Nanobody mutations against arsenate reductase

The target was arsenate reductase (glutaredoxin) from Gammaproteobacteria.

Target sequence: MKIYFNPNCSKCRHAVAQLDENGTEYEVVRYLEDPISPAEVSDLIDMLADPLEDLVRKDQHFRDLGLVASDYLTKEAVVSLLSTHPKLMQRPIIVRDGVAAIARTPEKVEELAS

Starting nanobody, numbered sequentially along the chain: EVQLVESGGGLVQAGESLRLSCAASGSLASANAVGWYRQPPGKQREGVAAIIFNDRTLYAESVKGRFAISKANAKNTVYLQMNSLRPEDTAVYYCKVIIRSRAYWGQGTQVTVSS

The predicted pose of the binder on its target:
């Protein structure tokens, strides 16, 4: 099991703390420190159980770049965006058994871990 | 290589039920995940329900207790039972499967719920 992790994200820290408390084994991917390739973003999208659009954070950084959410509805557009602006990738992402999922609640972390 | 065809959509009154079907041309027994998504008019596509590894289910909060996802591997079919339908459930519904780390999508079926 892998977890795509940002140490500055409280949801990521809570997810890891929950996995540790339950004795779950996992590998941490620090995608902001060790850049992920366009191919790795593409593989995540192919395995993603959530809608593709949810992979892109539409936060203040997104708006400051002048981006429009309707431009990021295709795999190619999302790969291009997240390869150049990895801070816009939604997190944490748990990858297990050929499925990737965004895990931002304790309940979803439990469903993905157990 | 895998083709998905949704059916069972239509026009219904609020409070009624529909069952959507998604027929797959390949084996669903080897699927890593199966799911239903919807796109309401003028809105972005959203997740509805999924079956992931170990037969665990995920549901959108807005459909919990009303919708149930299932699959019949012998029929290569994914189902979405939609009960107590509301006008806000109006959308094009899509099925998706993940097989060997590749995503396949259906063409969509329209569900319209009138009040």
């Amino acid at each position: 099991m892998k977890i795509y992790f940002n140490p500055n994200c409280s949801k990521c820290r809570h997810a890891v703390a929950q996995l540790d408390e339950n004795g779950t084994e996992y590998e941490v991917v620090r995608y902001l420190e060790d850049p992920i390739s366009p191919a790795e973003v593409s593989d995540l999208i192919d395995m993603l159980a959530d809608p593709l659009e949810d992979l892109v954070r539409k936060d203040q950084h997104f708006r400051d770049l002048g981006l429009v959410a309707s431009d990021y509805l295709t795999k190619e557009a999302v790969v291009s965006l997240l390869s150049t602006h990895p801070k816009l990738m939604q997190r944490p992402i748990i990858v297990r058994d050929g499925v990737a999922a965004i895990a931002r609640t304790p309940e979803k972390v439990e469903e993905l871990a157990s | 290589e895998v083709q998905l065809v949704e059916s069972g959509g239509g026009l219904v009154q609020a409070g009624e039920s529909l069952r959507l079907s998604c027929a797959a041309s390949g084996s669903l027994a080897s699927a890593n995940a199966v799911g239903w998504y919807r796109q309401p008019p003028g809105k972005q596509r959203e997740g509805v329900a999924a079956i992931i590894f170990n037969d665990r289910t995920l549901y959108a909060e807005s459909v919990k207790g009303r919708f149930a996802i299932s699959k019949a591997n012998a029929k290569n079919t994914v189902y979405l039972q939609m009960n107590s339908l509301r006008p806000e459930d109006t959308a094009v519904y899509y099925c998706k499967v993940i097989i060997r780390s590749r995503a396949y999508w259906g063409q969509g079926t329209q569900v319209t719920v009138s009040s």

All structures and effects described here are predictions from a structural model and have not been verified by measurement.

Mutant 1. L58Y changed a CDR2 leucine that rested against target Lys108 and Glu111. With the starting nanobody as the template, the predicted binding outcome was a large loss. The mutant had no reliable pose, perhaps because a rigid ring did not fit beside this target helix.

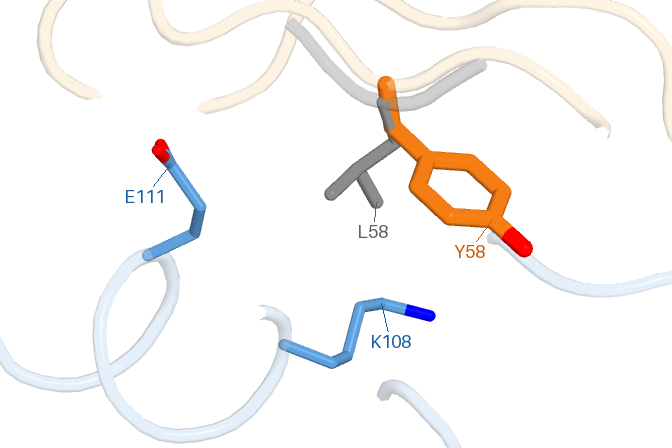
L58Y near target Lys108 and Glu111, with the old side chain in gray, the new one in orange and target residues in blue. The close-ups each come from a single predicted structure, whose polar contacts are dashed; only those that persist from model to model count as bonds in the text.

Mutant 2. F53Y added a hydroxyl to the CDR2 ring lying against target Arg96, Asp97, Val99 and Leu112. Predicted binding moved upward, and this became the template. Tyr53 kept that packing and hydrogen-bonded to the Leu112 backbone, while binder Asn54 gained a bond to the backbone of target Ser114. The hydroxyl probably anchored a ring that already fitted well.

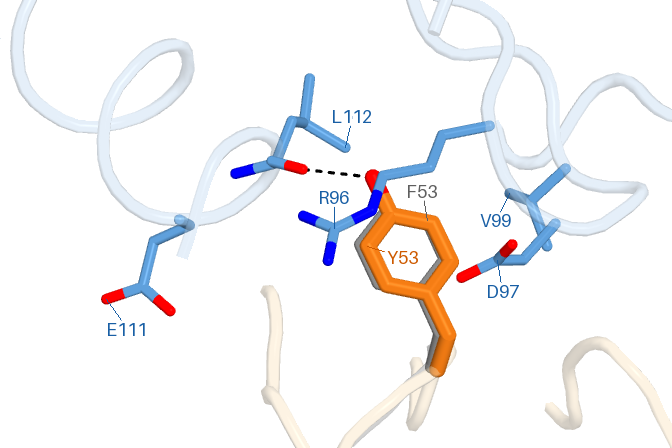
F53Y among target Arg96, Asp97, Val99, Glu111 and Leu112.

Mutant 3. I52V shortened a CDR2 residue that only grazed target Val99, Glu111 and Leu112. The variant was dropped, as it was expected to bind far worse. The model could not place it with confidence. Such light contacts did not explain the loss, though Ile52 may have supported the loop.

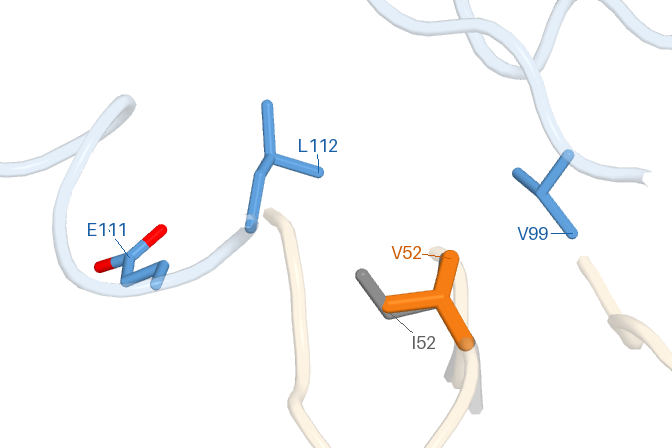
I52V near target Val99, Glu111 and Leu112.

Mutant 4. R56L removed a CDR2 arginine that formed a salt bridge with target Glu111 and leaned on Ser114. Against the template, the computed outcome was a large loss, and no dependable pose emerged. A shorter, nonpolar side chain was probably a poor match for this polar end of the target chain.

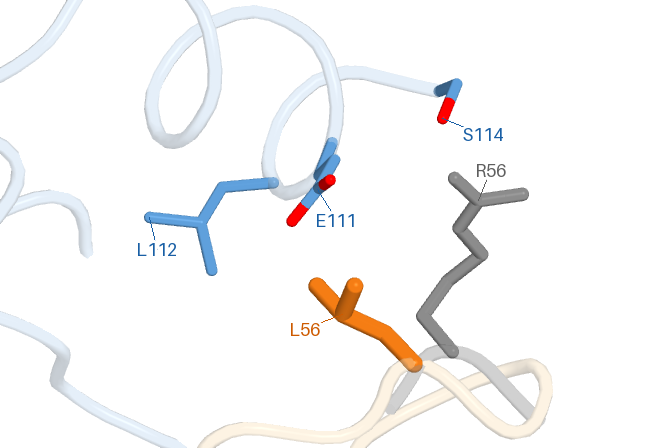
R56L beside target Glu111, Leu112 and Ser114.

Mutant 5. Y53R replaced the ring that contacted target Arg96, Asp97, Val99 and Leu112 and bonded to the Leu112 backbone. Modelled binding went sharply downward, and the pose became uncertain. Arginine likely could not reproduce the ring's packing, and it would have brought positive charge toward Arg96.

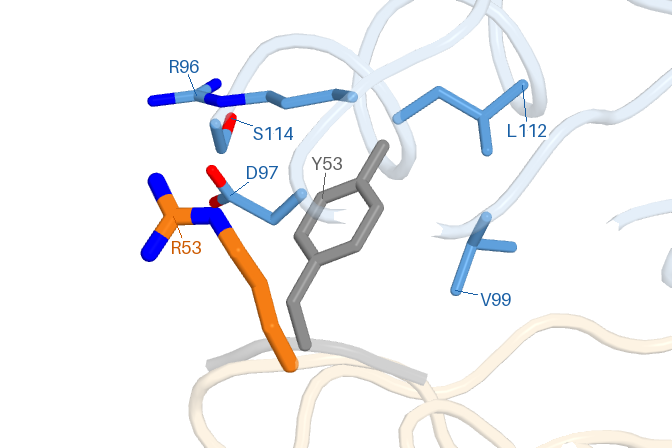
Y53R among target Arg96, Asp97, Val99, Leu112 and Ser114.

Mutant 6. A103G removed a methyl group from a CDR3 residue that brushed target Asp46. The variant showed no real gain or loss in predicted binding, and the template stayed. Gly103 made a backbone-to-backbone hydrogen bond with Asp46, whose benefit may have been offset by a more flexible loop.

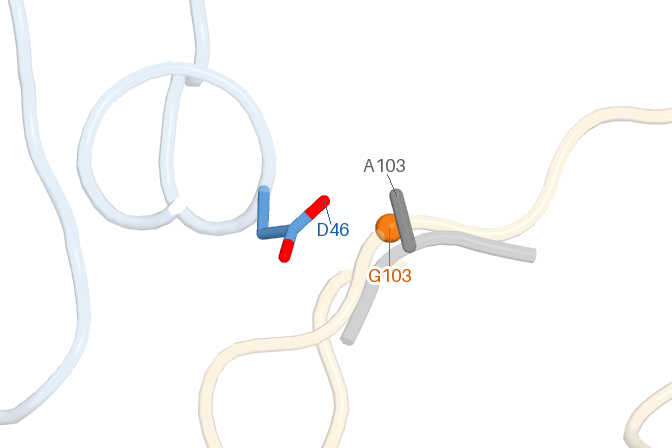
A103G next to target Asp46.

Mutant 7. L58K put a positive charge in place of the leucine against target Lys108 and Glu111. The predicted outcome relative to the template was a large loss, with no trustworthy pose. Although lysine might have paired with Glu111, it would also have faced Lys108. Together with L58Y, this suggested a need for compact, nonpolar packing against the stems of those side chains.

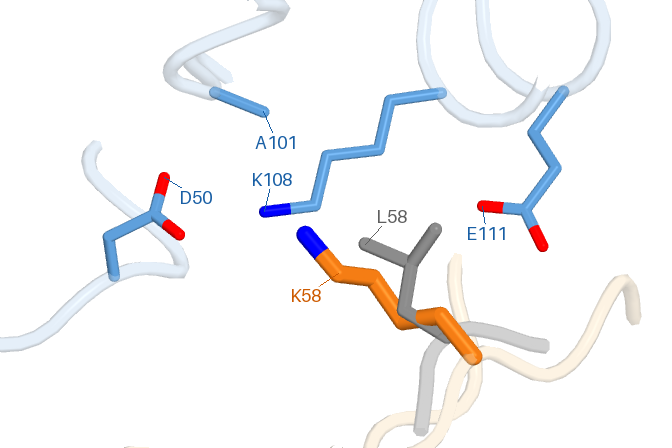
L58K with target Asp50, Ala101, Lys108 and Glu111.

Mutant 8. T57A trimmed a CDR2 threonine in faint contact with target Glu111. The direction of computed binding was downward. Ala57 made the same faint contact, but binder Arg56 traded its salt bridge with Glu111 for simple packing and gained a hydrogen bond to target Ser114. Thr57 may therefore have helped position its neighbor.

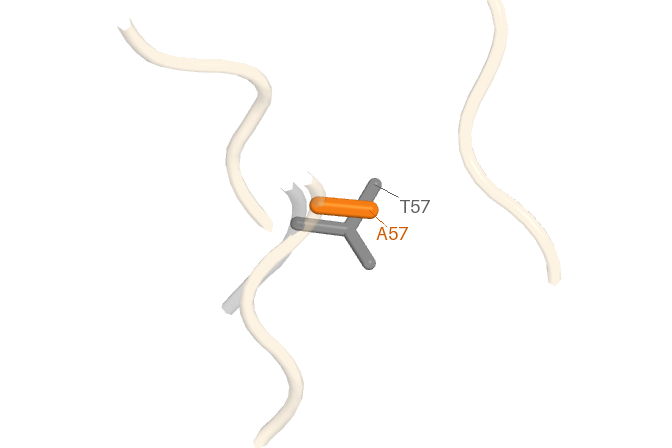
T57A, with no target residue close enough to be drawn.

Mutant 9. R56L/S101G removed both the arginine that engaged target Glu111 and Ser114 and a CDR3 serine resting on target Met47. This variant was dropped for weaker predicted binding. Leu56 only skimmed Glu111 and Leu112, as Gly101 did Asp46 and Met47. Binder Ile52 gained packing on target Val99, but binder Asn32 left Gly98, and Tyr53 and Asn54 lost their bonds to the target backbone. The loss was smaller than with R56L alone, so S101G may have softened it, though the contacts did not show how.

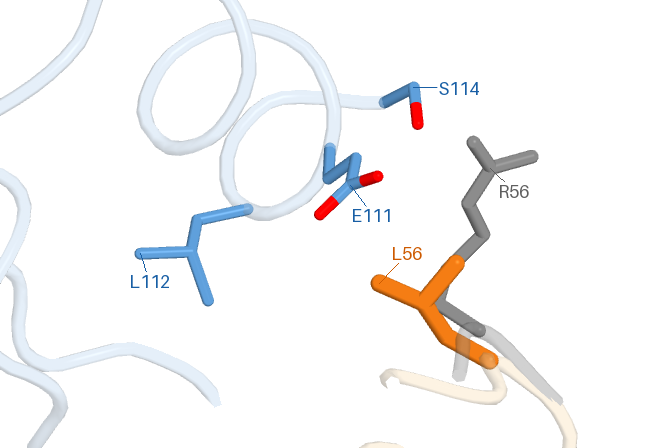
The R56L mutation of this pair, near target Glu111, Leu112 and Ser114.

Mutant 10. R102N changed a CDR3 arginine that scarcely reached target Asp46. The modelled binding outcome was a wash, and the template was unchanged. Asn102 touched Asp46 just as lightly, suggesting that the positive charge had contributed little.

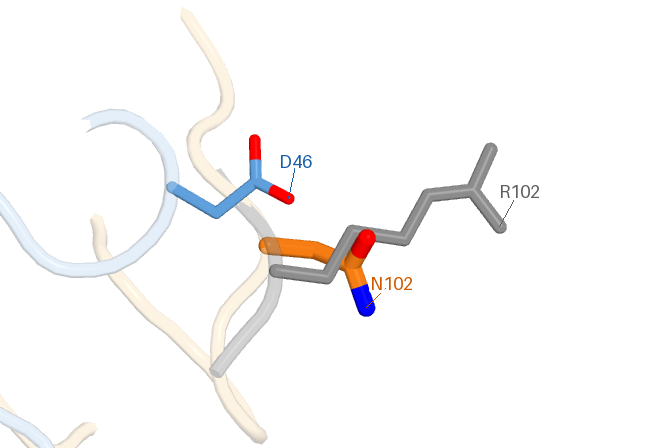
R102N near target Asp46.

Mutant 11. N54R/S101G changed the CDR2 asparagine bonded to the backbone of target Ser114, along with the serine on target Met47. Predicted binding moved upward, and both mutations entered the template. Arg54 kept the Ser114 bond despite approaching the like charge of target Arg96, while Gly101 only grazed Asp46 and Met47. Binder Arg56 gained a hydrogen bond to Ser114, and framework Gln44 settled against target Leu73. Neither mutation was tested alone, so the gain could not be assigned to either.

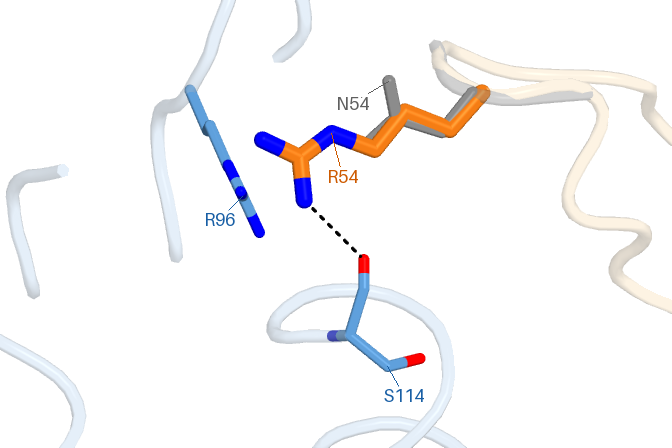
The N54R mutation of this pair, with target Arg96 and Ser114.

Mutant 12. N32H/L58R altered a CDR1 asparagine, which bonded to the backbone of target Asp97 and lay against Gly98, and the leucine on target Lys108 and Glu111. The variant was dropped, with far worse binding expected and no convincing pose. Given the earlier results at position 58, L58R could have been enough to cause this, leaving the effect of N32H unknown.

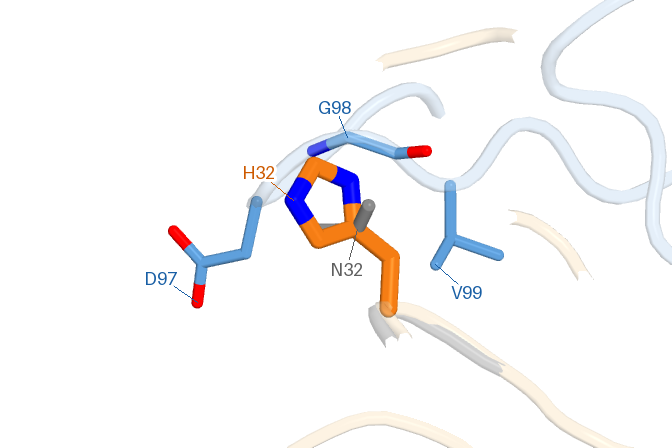
The N32H mutation laid onto the template's pose, near target Asp97, Gly98 and Val99.

Mutant 13. I98Y/R102E changed two CDR3 residues, the isoleucine packed against target Met47 and the arginine at the edge of target Asp46. Compared with the template, the predicted outcome was a large loss, and the binder could not be placed reliably. Tyrosine may have crowded Met47, or glutamate may have repelled Asp46 where neutral asparagine had been tolerated. The two effects were not separated.

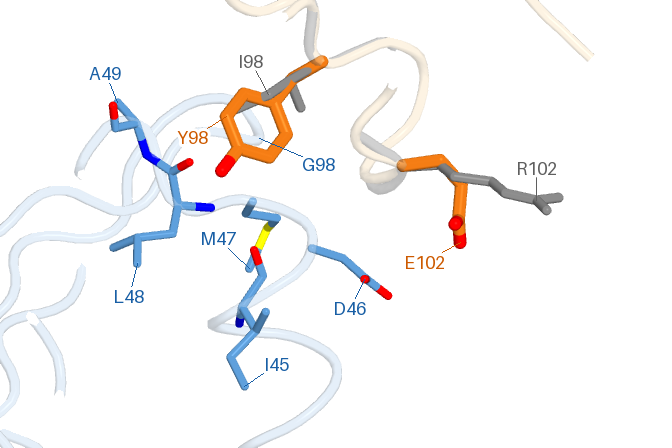
I98Y/R102E laid onto the template's pose, near target residues Ile45 to Ala49 and Gly98.

Mutant 14. I52V was tried on the current template, where Ile52 still lightly touched target Val99, Glu111 and Leu112. Computed binding went steeply downward, again without a credible pose. The repeat suggested that the full isoleucine side chain mattered more than its sparse contacts implied.

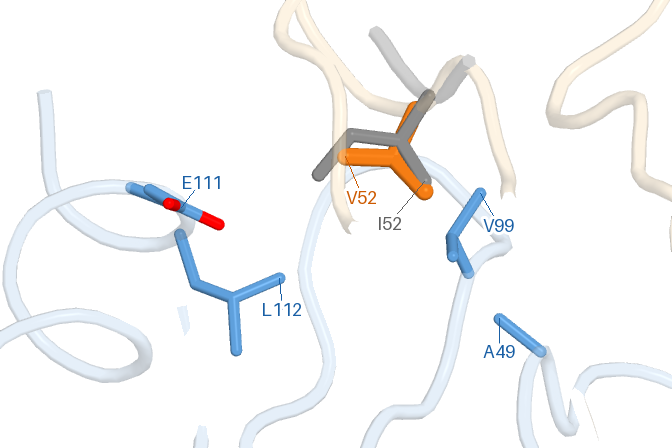
I52V with target Ala49, Val99, Glu111 and Leu112.

Mutant 15. A33V enlarged a CDR1 alanine that had only marginal contact with target Val99. The variant was a keeper, predicted to bind far better, and became the template. Val33 packed against both Ala49 and Val99, and binder Ile52 also closed onto Val99. Filling this hydrophobic gap apparently outweighed the loss of binder Arg56's hydrogen bond to Ser114 and the approach of framework Glu61 to the like-charged target Glu107.

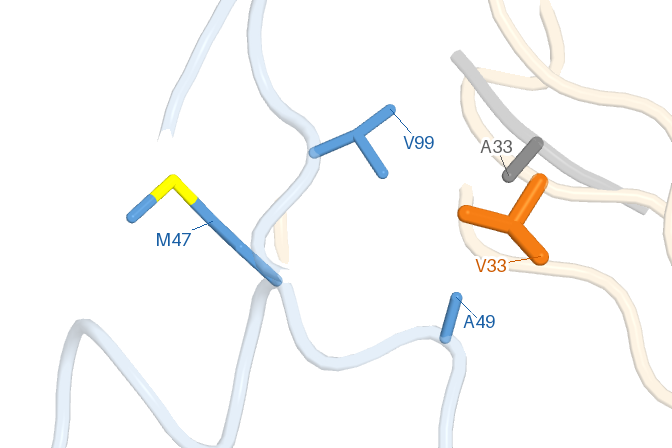
A33V near target Met47, Ala49 and Val99.

Mutant 16. Y53I put a branched aliphatic side chain in place of the tyrosine spanning target Arg96, Asp97, Val99 and Leu112. The modelled outcome against the template was a large loss. Ile53 kept the other contacts but lost both the packing and the hydrogen bond with Leu112. Binder Ile52 picked up Leu112 and Arg56 formed a salt bridge with target Glu111, but these did not compensate. The site seemed to need the ring's shape and reach.

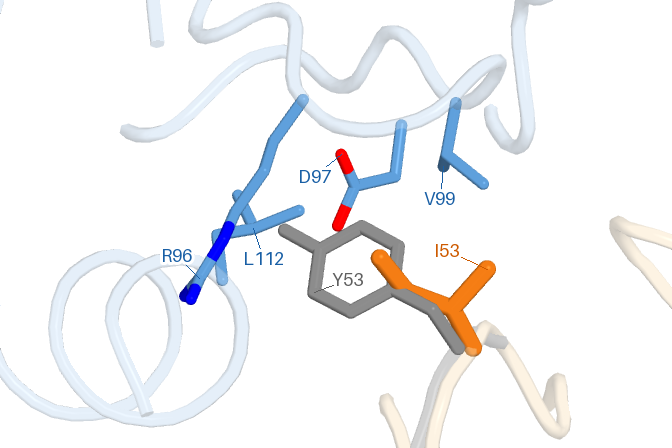
Y53I among target Arg96, Asp97, Val99 and Leu112.

Mutant 17. Y53K exchanged the same tyrosine, with its packing and its bond to the backbone of target Leu112, for lysine. Predicted binding headed sharply downward, and no pose was well supported. As with arginine, a flexible, positive side chain probably suited neither the nonpolar Val99 and Leu112 nor the nearby Arg96.

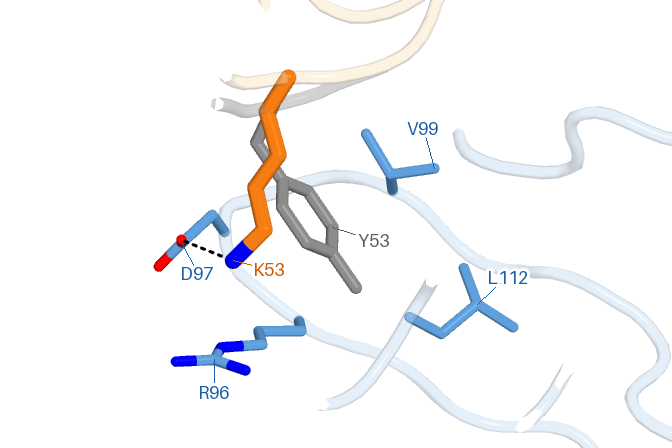
Y53K with target Arg96, Asp97, Val99 and Leu112.

Mutant 18. R56I replaced an arginine whose only steady contact in this template was packing against target Ser114. The variant was dropped, being computed to bind far worse, with an uncertain pose. Since the template had no salt bridge from Arg56 to Glu111, that bridge could not be the whole reason arginine mattered. The leucine and isoleucine results both pointed to a need for length or polarity here.

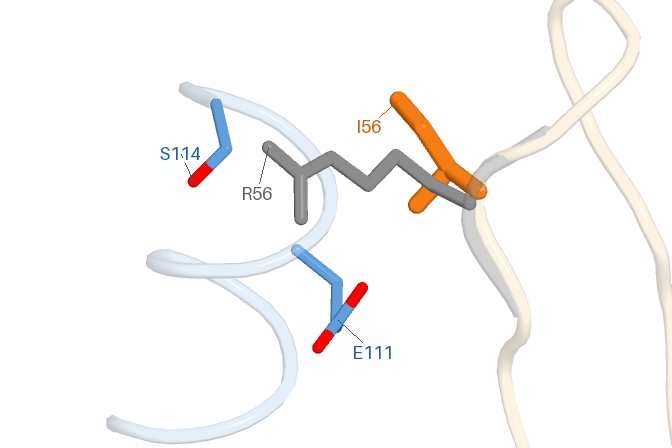
R56I laid onto the template's pose, near target Glu111 and Ser114.

Mutant 19. R54E reversed the charge of the residue that bonded to the backbone of target Ser114 and sat close to target Arg96. With the template as the comparison, the predicted outcome was a loss. Glu54 made no lasting target contact, although binder Arg56 gained hydrogen bonds to Ser114. Asparagine and arginine can both donate a hydrogen bond while glutamate normally cannot, which likely mattered more than relieving repulsion from Arg96.

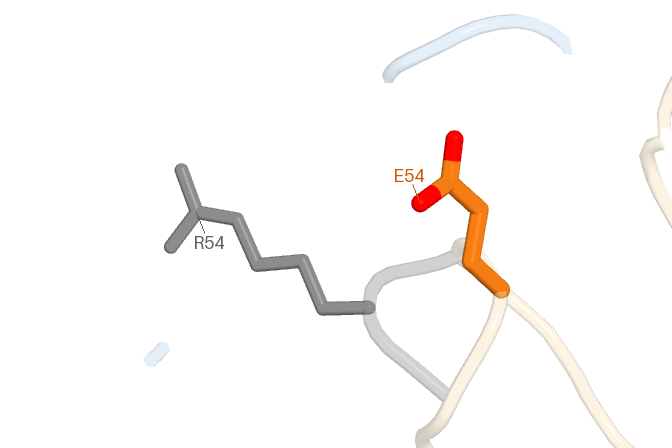
R54E with the template laid onto the mutant's pose, and no target residue close enough to be drawn.

The best design was mutant 15, which carried A33V/F53Y/N54R/S101G. It had a confidently modelled interface and was predicted to bind far better than the starting nanobody.

Final sequence: EVQLVESGGGLVQAGESLRLSCAASGSLASANVVGWYRQPPGKQREGVAAIIYRDRTLYAESVKGRFAISKANAKNTVYLQMNSLRPEDTAVYYCKVIIRGRAYWGQGTQVTVSS

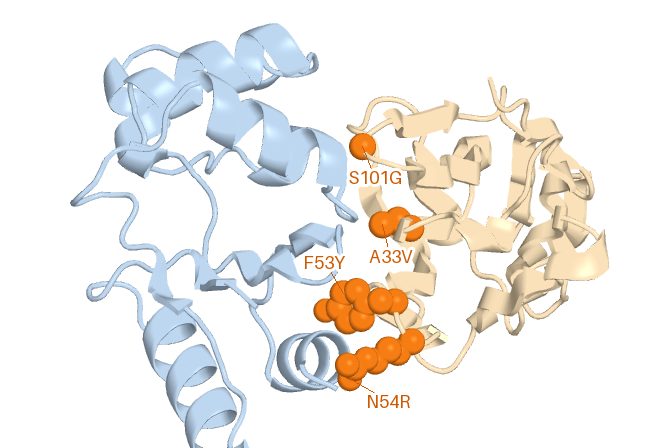
The final complex, with the target in pale blue, the binder in pale orange and the side chains that differ from the start as orange spheres.

Overall, the predictions favored close hydrophobic packing around target Ala49, Val99 and Leu112, bordered by hydrogen bonds to the target backbone. On the binder, this meant valine at 33, isoleucine at 52 and an aromatic ring at 53, with tyrosine preferred, probably for its bond to Leu112. Toward target Ser114, they favored a hydrogen-bond donor at 54 and arginine at 56, with threonine beside it at 57. Leucine was the best residue tried at 58, against target Lys108, Glu111 and Leu112.

The rest of the modelled interface rested on binder residues never mutated in isolation: Asn32 on target Gly98, Tyr37 on Ala49 and Pro51, Arg45 paired with Glu53, Lys96 bonded to the Leu48 backbone, and Ile98 on Met47. Binder positions 102 and 103 tolerated asparagine and glycine, respectively, without benefit. The predictions argued against shortening 52 or 57, removing the ring at 53, putting an acid at 54 or an aliphatic residue at 56, and placing a bulky or positively charged side chain at 58.